Engineer: The target is a Cu-Zn superoxide dismutase from Betaproteobacteria.

Target sequence: MPYRFLILAASAAALTACSTPEPQPAQAIARLQATSGSKVSGDVKFTQKTGQQVVINAVIHGLKPNSEHGFHIHDKGDCGDNGNAAAGHFNPSGNPHGKYDSTQHHMGDLPSLKADSNGVATVNVQSADITLLAGPGNVIGRAVIVHAQPDDYTTQPTGNAGARIACAVISRD

Starting binder sequence: QTLADFYRDPDIDALRDYFRANGFPDFPIGDATDYFKYYYRRNPDGTFEDFFRWFREEARRNGDPYFQ

The predicted pose of the binder on its target:
């Protein structure tokens, strides 16, 4: 009787390097529409990598040259009634109104817009307050509003920023 | 009716009607909701009468354009 050796072919499982997709950052956009008879337009972009702060980028046109404007996230994603349907500032923490980088401010308080000589304002900031993820600071489905007057950073509750001249719902992009 | 009733479940149309009835028919409801929530957080036992007494003074002192 000839014994044949069973050759156990150890199948080396080829580690197929499946490239895992790099996690996509959360992205949202608010495409401003003019309200109250203004000509204000622009896009407000929100980007957030997991575990990081939200980056806010905006270029806003049609502002009065060399002017300053209140700029806030409002509680409701409804731009009806010239942005009045958006209600008040997004403020889940109940803080008083303040400068966006102060110890006390609304979560929706953003840097004021400063228009250049061409009526263009640019924003590039990080926010520790808001998120595009689940939680009380989630701004998806809320609104961004541009105001007619400067935010004075101290007057409660509004910063005395006046009429709403542009509004956009913050939508996941 | 108290401010507490509106704090739990704000009715925007009811708040607008209350502003109209108290002499502010054209006050922007968006800003009204800010004033209302600001007052209630600091005065949880306040009535609507207490709110409007405070609001008249505060909005005028702020120089709100409605009072110009």
């Amino acid at each position: 009787m000839p014994y044949r050796f069973l050759i156990l072919a150890a199948s080396a499982a080829a580690l197929t390097a499946c490239s895992t997709p790099e996690p996509q950052p959360a992205q949202a956009i608010a495409r401003l529409q003019a309200t109250s008879g203004s000509k204000v337009s622009g896009d407000v972009k929100f980007t957030q990598k997991t575990g990081q702060q939200v980056v806010i980028n905006a270029v806003i046109h049609g502002l009065k040259p060399n002017s300053e404007h209140g700029f806030h996230i409002h509680d409701k994603g409804d731009c009806g009634d010239n942005g009045n349907a958006a209600a008040g500032h997004f403020n889940p923490s109940g803080n008083p109104h303040g400068k966006y980088d102060s110890t006390q401010h609304h979560m929706g308080d953003l840097p004021s817009l400063k228009a250049d000589s061409n009526g263009v304002a640019t924003v590039n900031v990080q926010s520790a307050d808001i998120t595009l993820l689940a939680g009380p600071g989630n701004v998806i489905g809320r609104a961004v509003i541009v105001h007619a007057q400067p935010d004075d950073y101290t007057t409660q509750p509004t910063g005395n920023a006046g009429a709403r001249i542009a509004c956009a719902v913050i939508s996941r992009d | 009716q108290t401010l507490a009733d509106f704090y739990r479940d704000p009715d925007i149309d009811a708040l607008r009607d209350y502003f109209r009835a108290n002499g502010f028919p054209d006050f922007p409801i968006g800003d009204a909701t800010d004033y209302f929530k600001y007052y209630y957080r600091r005065n949880p036992d306040g009535t609507f009468e207490d709110f409007f007494r405070w609001f008249r003074e505060e909005a005028r002192r702020n120089g709100d354009p409605y009072f110009q």

Analyst: Every structure and every change in binding discussed here is a prediction, not a measurement.

Engineer: What does I29T+Y38E+R41H do to the starting binder?

Analyst: It is predicted to destabilize the complex greatly. All three positions are in helix 3, where Ile29 rests against target Asn84, Tyr38 against target Gln156 and Pro157, and Arg41 hydrogen-bonds to the backbone of target Asn91. The mutant has no reliable placement, and no single mutation can be blamed.

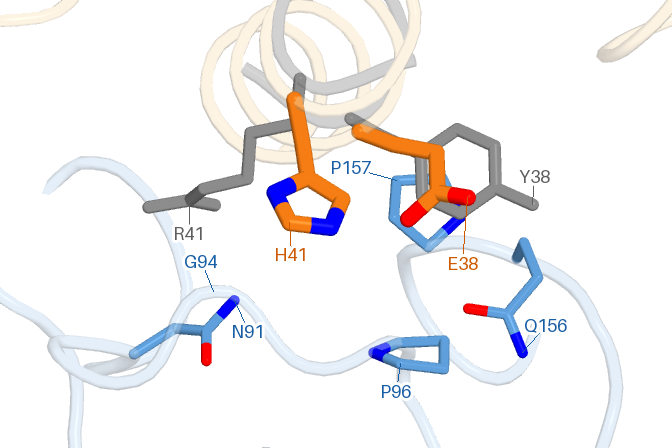
Y38E+R41H, with old side chains in gray, new ones in orange, and target residues including Asn91, Gln156 and Pro157 in blue. Throughout, dashed lines are the polar contacts of just the one model drawn; the description keeps to bonds found in a majority of the models.

Engineer: How about G30W+N62Q+G63D?

Analyst: A large predicted loss. Originally, the backbone of Gly30 in helix 3 hydrogen-bonds to target Asn84, Asn62 in helix 4 engages target Thr155, Gln156 and Asn160, and loop residue Gly63 grazes Asn160. Replacing glycines could crowd the interface or strain the backbone, but the new arrangement is too uncertain to tell.

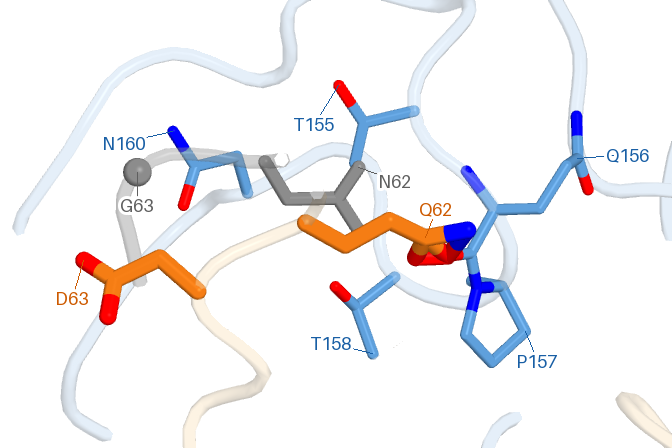
N62Q+G63D near target Thr155, Gln156 and Asn160.

Engineer: And Y38E alone?

Analyst: Predicted affinity decreases. Glu38 still lies against target Gln156 and Pro157, while binder Arg41 moves from target Gly94 to Pro96. A charged carboxylate probably suits the proline surface less well than an aromatic ring does.

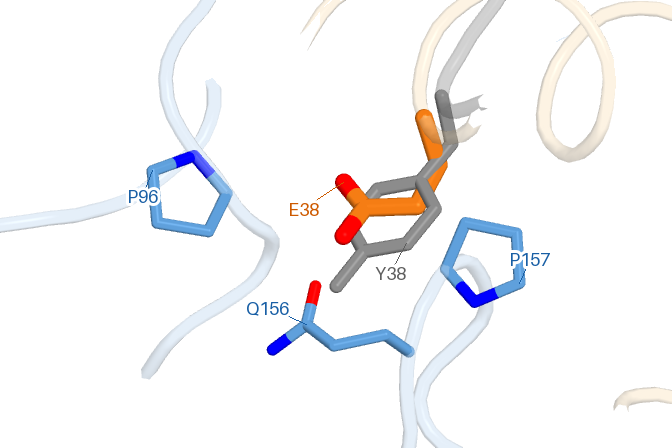
Y38E beside target Pro96, Gln156 and Pro157.

Engineer: What happens with R16Y+G30I+D34L?

Analyst: Predicted affinity falls steeply, and no dependable binding mode emerges. In helix 2, Arg16 gives up the charge that pairs with target Asp81. In helix 3, Asp34 loses the carboxylate that bonds to the backbone of target His89, and position 30 gains bulk. Any of these could contribute.

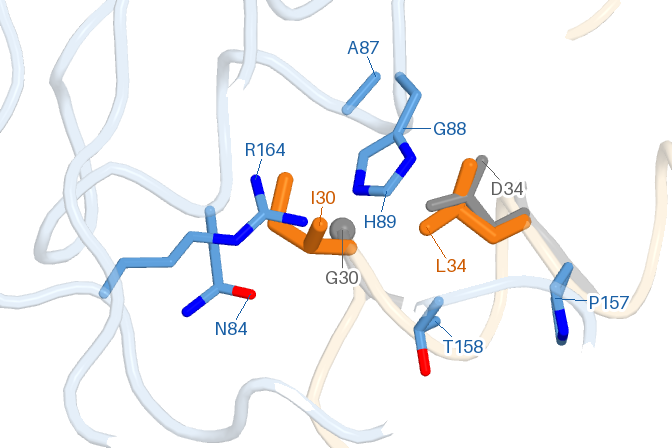
G30I+D34L overlaid on the earlier pose, with target Asn84, Gly88, His89 and Thr158.

Engineer: What about G30Y by itself?

Analyst: It is predicted to destabilize the complex severely. The binder's position becomes uncertain, so the fate of its backbone bond to target Asn84 is unknown. Helix 3 probably runs too close to the target here for a large side chain, which also fits the designs containing Trp30 and Ile30.

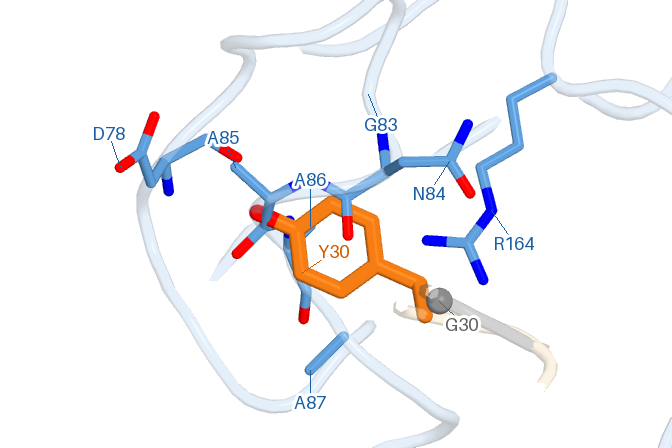
G30Y overlaid on the earlier pose, near target Asn84, Ala87 and Arg164.

Engineer: How does P28G fare?

Analyst: It gives a large predicted loss. Binder Pro28, in the loop before helix 3, only brushes target Asn84, so direct contact explains little. The mutant cannot be placed reliably; perhaps proline's rigidity positions the helix and glycine lets it wander.

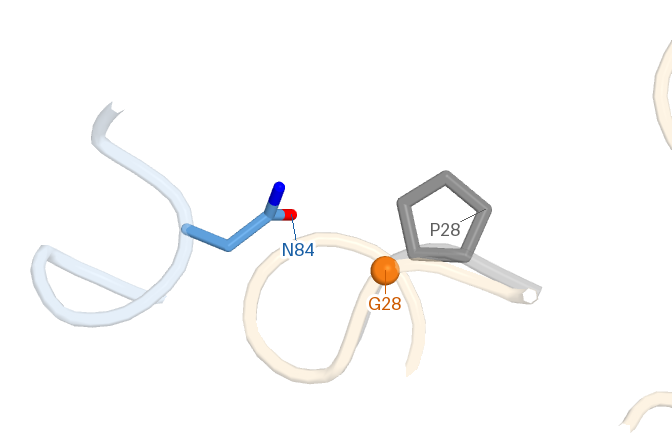
P28G overlaid on the earlier pose, beside target Asn84.

Engineer: What does I12L do?

Analyst: It is predicted to stabilize the complex. Ile12 in helix 2 has no lasting contact with the target, whereas Leu12 reaches target Ala85. Leucine branches farther from the backbone, which may help it meet that small nonpolar side chain. This design becomes the running best.

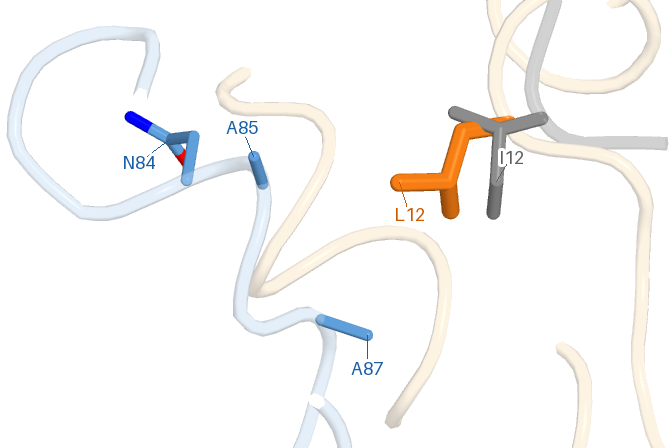
I12L with target Asn84, Ala85 and Ala87.

Engineer: And K37S on top of that?

Analyst: Predicted affinity decreases, so Lys37 stays. This helix 3 lysine forms a salt bridge with target Asp75. The short, neutral serine finds no steady partner in this design, apparently leaving the lost charge pair uncompensated.

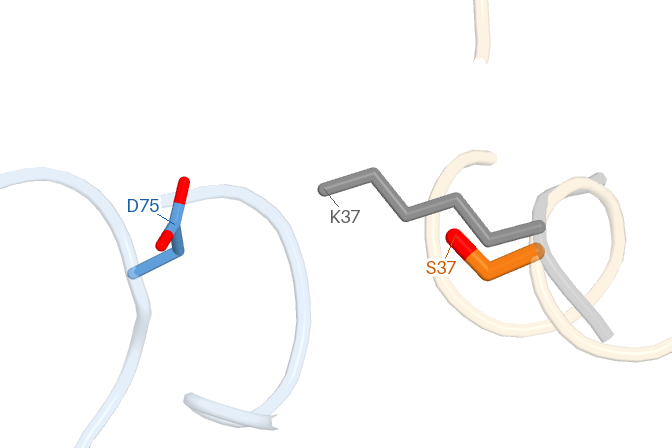
K37S beside target Asp75.

Engineer: What about A14R+K37S+R41Q?

Analyst: A predicted gain, and all three mutations join the running best. The binder shifts, and Ser37 now nestles against target Gly88 and hydrogen-bonds to its backbone. Where Arg41 meets target Gly94 and the Asn91 backbone, Gln41 bonds to Asn91 and the His89 backbone. Arg14 in helix 2, like the alanine it replaces, makes no steady contact.

Binder Tyr7 also engages target Asp75 and Lys76, while binder Asp9, Gly30 and Asp31 lose contacts with target Lys76, Asn84 and Thr158, respectively. Serine's value may depend on this new seating, though no mutation can be credited individually.

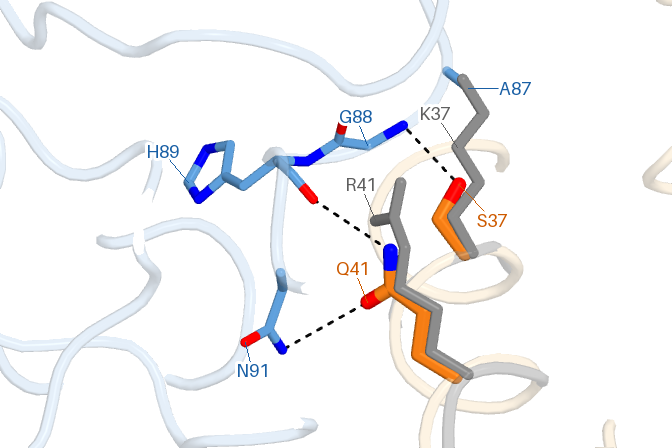
K37S+R41Q with the old binder overlaid on the new pose, near target Gly88, His89 and Asn91.

Engineer: What comes of E57R?

Analyst: Predicted affinity is essentially unchanged, and the running best keeps Glu57. Neither side chain at this helix 4 position holds on to the target, which probably explains why reversing the charge matters so little.

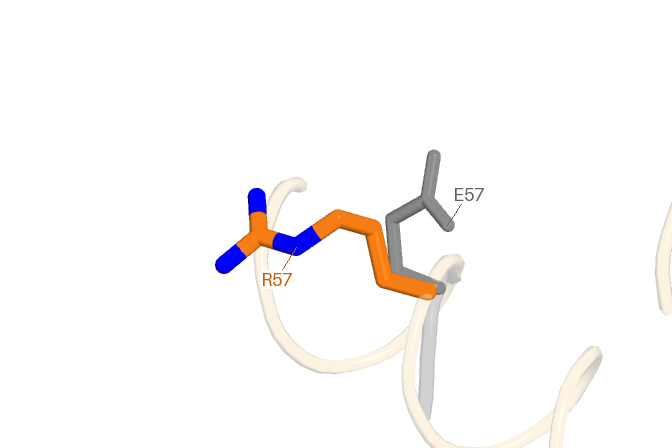
E57R, with no target residue near enough to show.

Engineer: And P10L+P25A+Q41F?

Analyst: Predicted affinity increases, making this the running best. In a binder loop, Leu10 keeps proline's contact with target Lys76 and adds Ala87. Phe41 trades glutamine's hydrogen bonds for packing across target Asp75, Asn91 and Pro92, and binder Tyr38 picks up target His106. Loop position 25 stays out of the interface. Broader nonpolar coverage plausibly explains the combined gain.

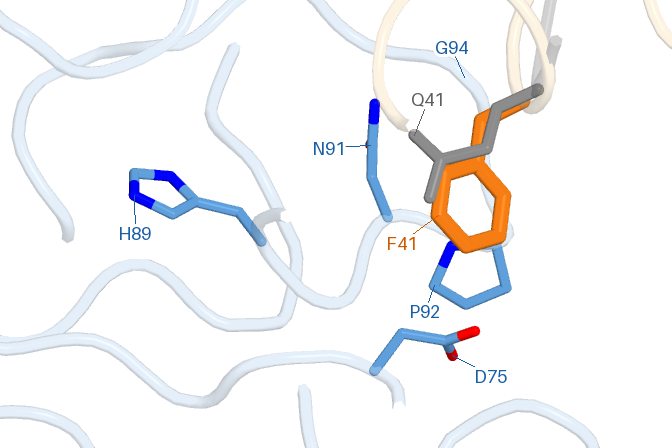
Q41F among target Asp75, His89, Asn91 and Pro92.

Engineer: How does R42H compare?

Analyst: It brings a large predicted loss. His42 in helix 3 preserves arginine's packing and hydrogen bond at the backbone of target Gly94. Binder Phe41 slips off target Pro92, while binder Thr33 gains a bond to target Arg164. These modest changes do not explain so big a drop.

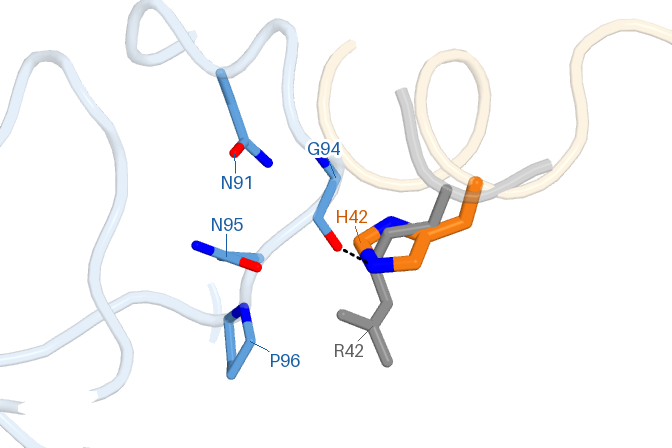
R42H near target Asn91, Gly94 and Pro96.

Engineer: What about L12I+S37K+F41R?

Analyst: Restoring these starting residues is predicted to destabilize the complex greatly. Position 12 leaves target Asp81, Asn84 and Ala85 for Lys76. Lys37 loses serine's bond to target Gly88 and only skims Asp75 and His89, while Arg41 returns to target Asn91 and Gly94. The binder shifts, and despite new contacts from its Asp31, Thr33 and Asp34, its Tyr7 loses the bonds to target Asp75 and Lys76. Together, the replaced residues seem to support the seating that engages Tyr7.

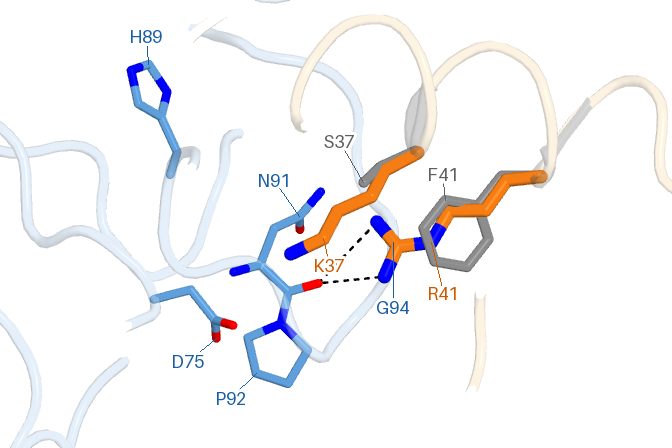
S37K+F41R with the old binder overlaid on the new pose, near target Asp75, His89, Asn91 and Gly94.

Engineer: What is the effect of I29S+T33I+F41Q?

Analyst: Predicted affinity decreases. Along helix 3, Ser29 hardly reaches target Asn84, Ile33 keeps threonine's contact with target Ala87, and Gln41 recovers its hydrogen bonds but no longer covers target Asp75 and Pro92. Binder Leu10, Gly30 and Ser37 also lose contacts. Reduced packing is a likely cause, though the mutations' shares are unknown.

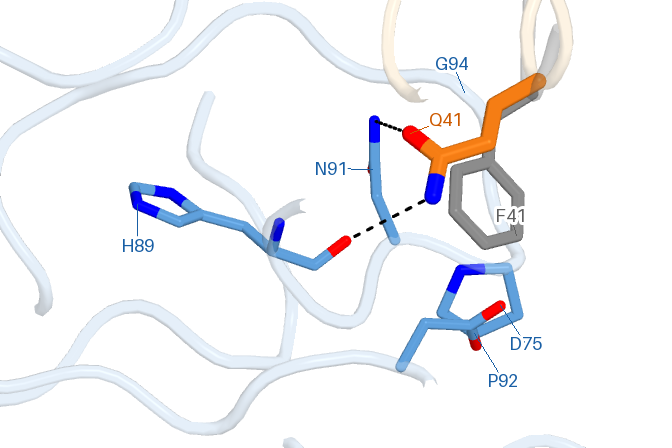
F41Q among target Asp75, His89, Asn91 and Pro92.

Engineer: And Y7E?

Analyst: A large predicted loss. Tyr7 in helix 1 hydrogen-bonds to target Asp75 and lies across Asp75, Lys76 and Ala87. Glu7 keeps the backbone bond to target Lys76 and adds a salt bridge there, but puts negative charge beside Asp75. Repulsion and the missing ring probably outweigh the new pairing.

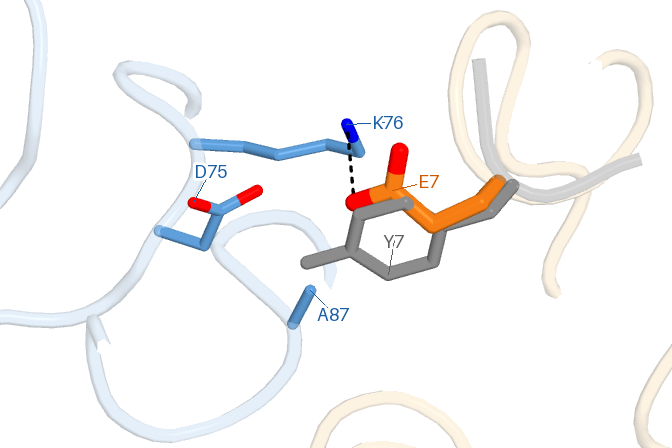
Y7E beside target Asp75, Lys76 and Ala87.

Engineer: How does Y38D+E58K+N62Y do?

Analyst: It is predicted to destabilize the complex. Asp38 hydrogen-bonds to target His106 and still meets Pro157, but lacks tyrosine's packing against Pro96 and His106. Tyr62 gives up asparagine's hold on target Thr155 and the Gln156 backbone, and binder Arg42 loses its bond to target Gly94. Position 58 in helix 4 merely grazes target Gln156 either way, so the other two mutations seem likelier causes.

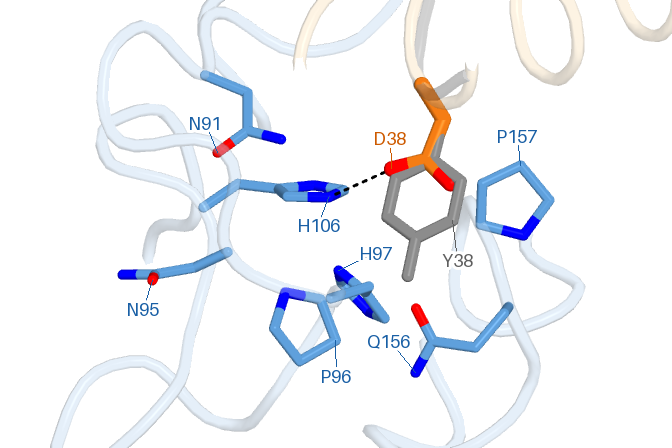
Y38D near target Pro96, His106 and Pro157.

Engineer: What about Y7F+L10F+Y38F?

Analyst: Predicted affinity decreases. Phe7 retains its packing but has no hydroxyl to bond with target Asp75, and Phe38 loses target His106. Phe10 touches the same residues as leucine. Small contact gains elsewhere, including binder Phe41 against target Phe90, apparently do not compensate. The tyrosine hydroxyls may matter, although neither is tested alone.

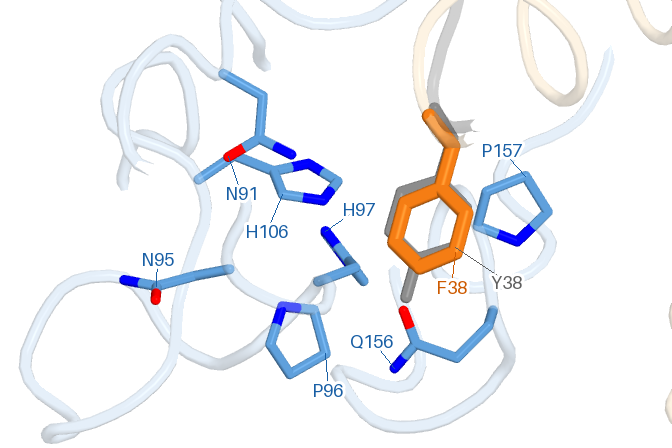
Y38F near target Pro96, His106 and Pro157.

Engineer: Which design is best overall?

Analyst: The one carrying P10L+I12L+A14R+P25A+K37S+R41F, a large predicted gain over the start, with a confidently modelled interface.

Its sequence is: QTLADFYRDLDLDRLRDYFRANGFADFPIGDATDYFSYYYFRNPDGTFEDFFRWFREEARRNGDPYFQ

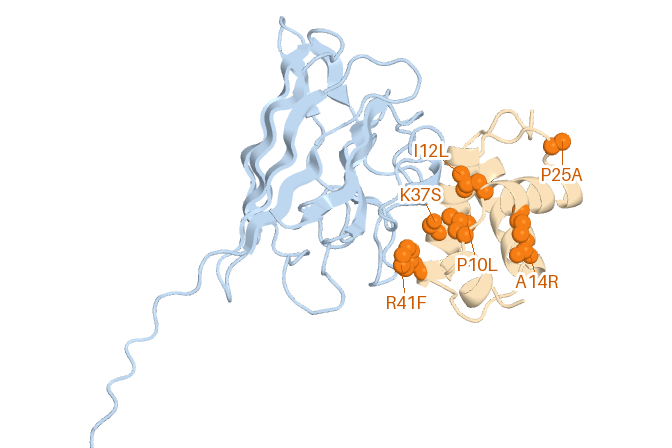
The whole final complex, with the target pale blue, the binder pale orange, and side chains that differ from the start as orange spheres.

Engineer: So what does this target want from a binder?

Analyst: The predictions favor aromatic and nonpolar side chains laid over the target's loops, supported by hydrogen bonds to their backbone. Binder helix 3 carries much of this: Tyr35 and Tyr38 against target Pro157, with Tyr38 also covering Pro96 and His106, and Phe41 over target Asp75, Asn91 and Pro92. On the same helix, Ile29 meets target Asn84, Gly30 and Asp34 engage target Arg164, and Ser37 and Arg42 bond to target Gly88 and Gly94, respectively. The small serine is favored only in combination, with the binder reseated.

Elsewhere, they favor Tyr7 at target Asp75 and Lys76, leucines at 10 and 12 reaching target Ala87 and Ala85, positive Arg16 opposite target Asp81, and polar Asn62 at the backbone of target Gln156.

They disfavor bulk at binder position 30, glycine at 28, histidine at 42, and acidic residues at 7 or 38. Less certainly, they favor keeping the hydroxyls of Tyr7 and Tyr38.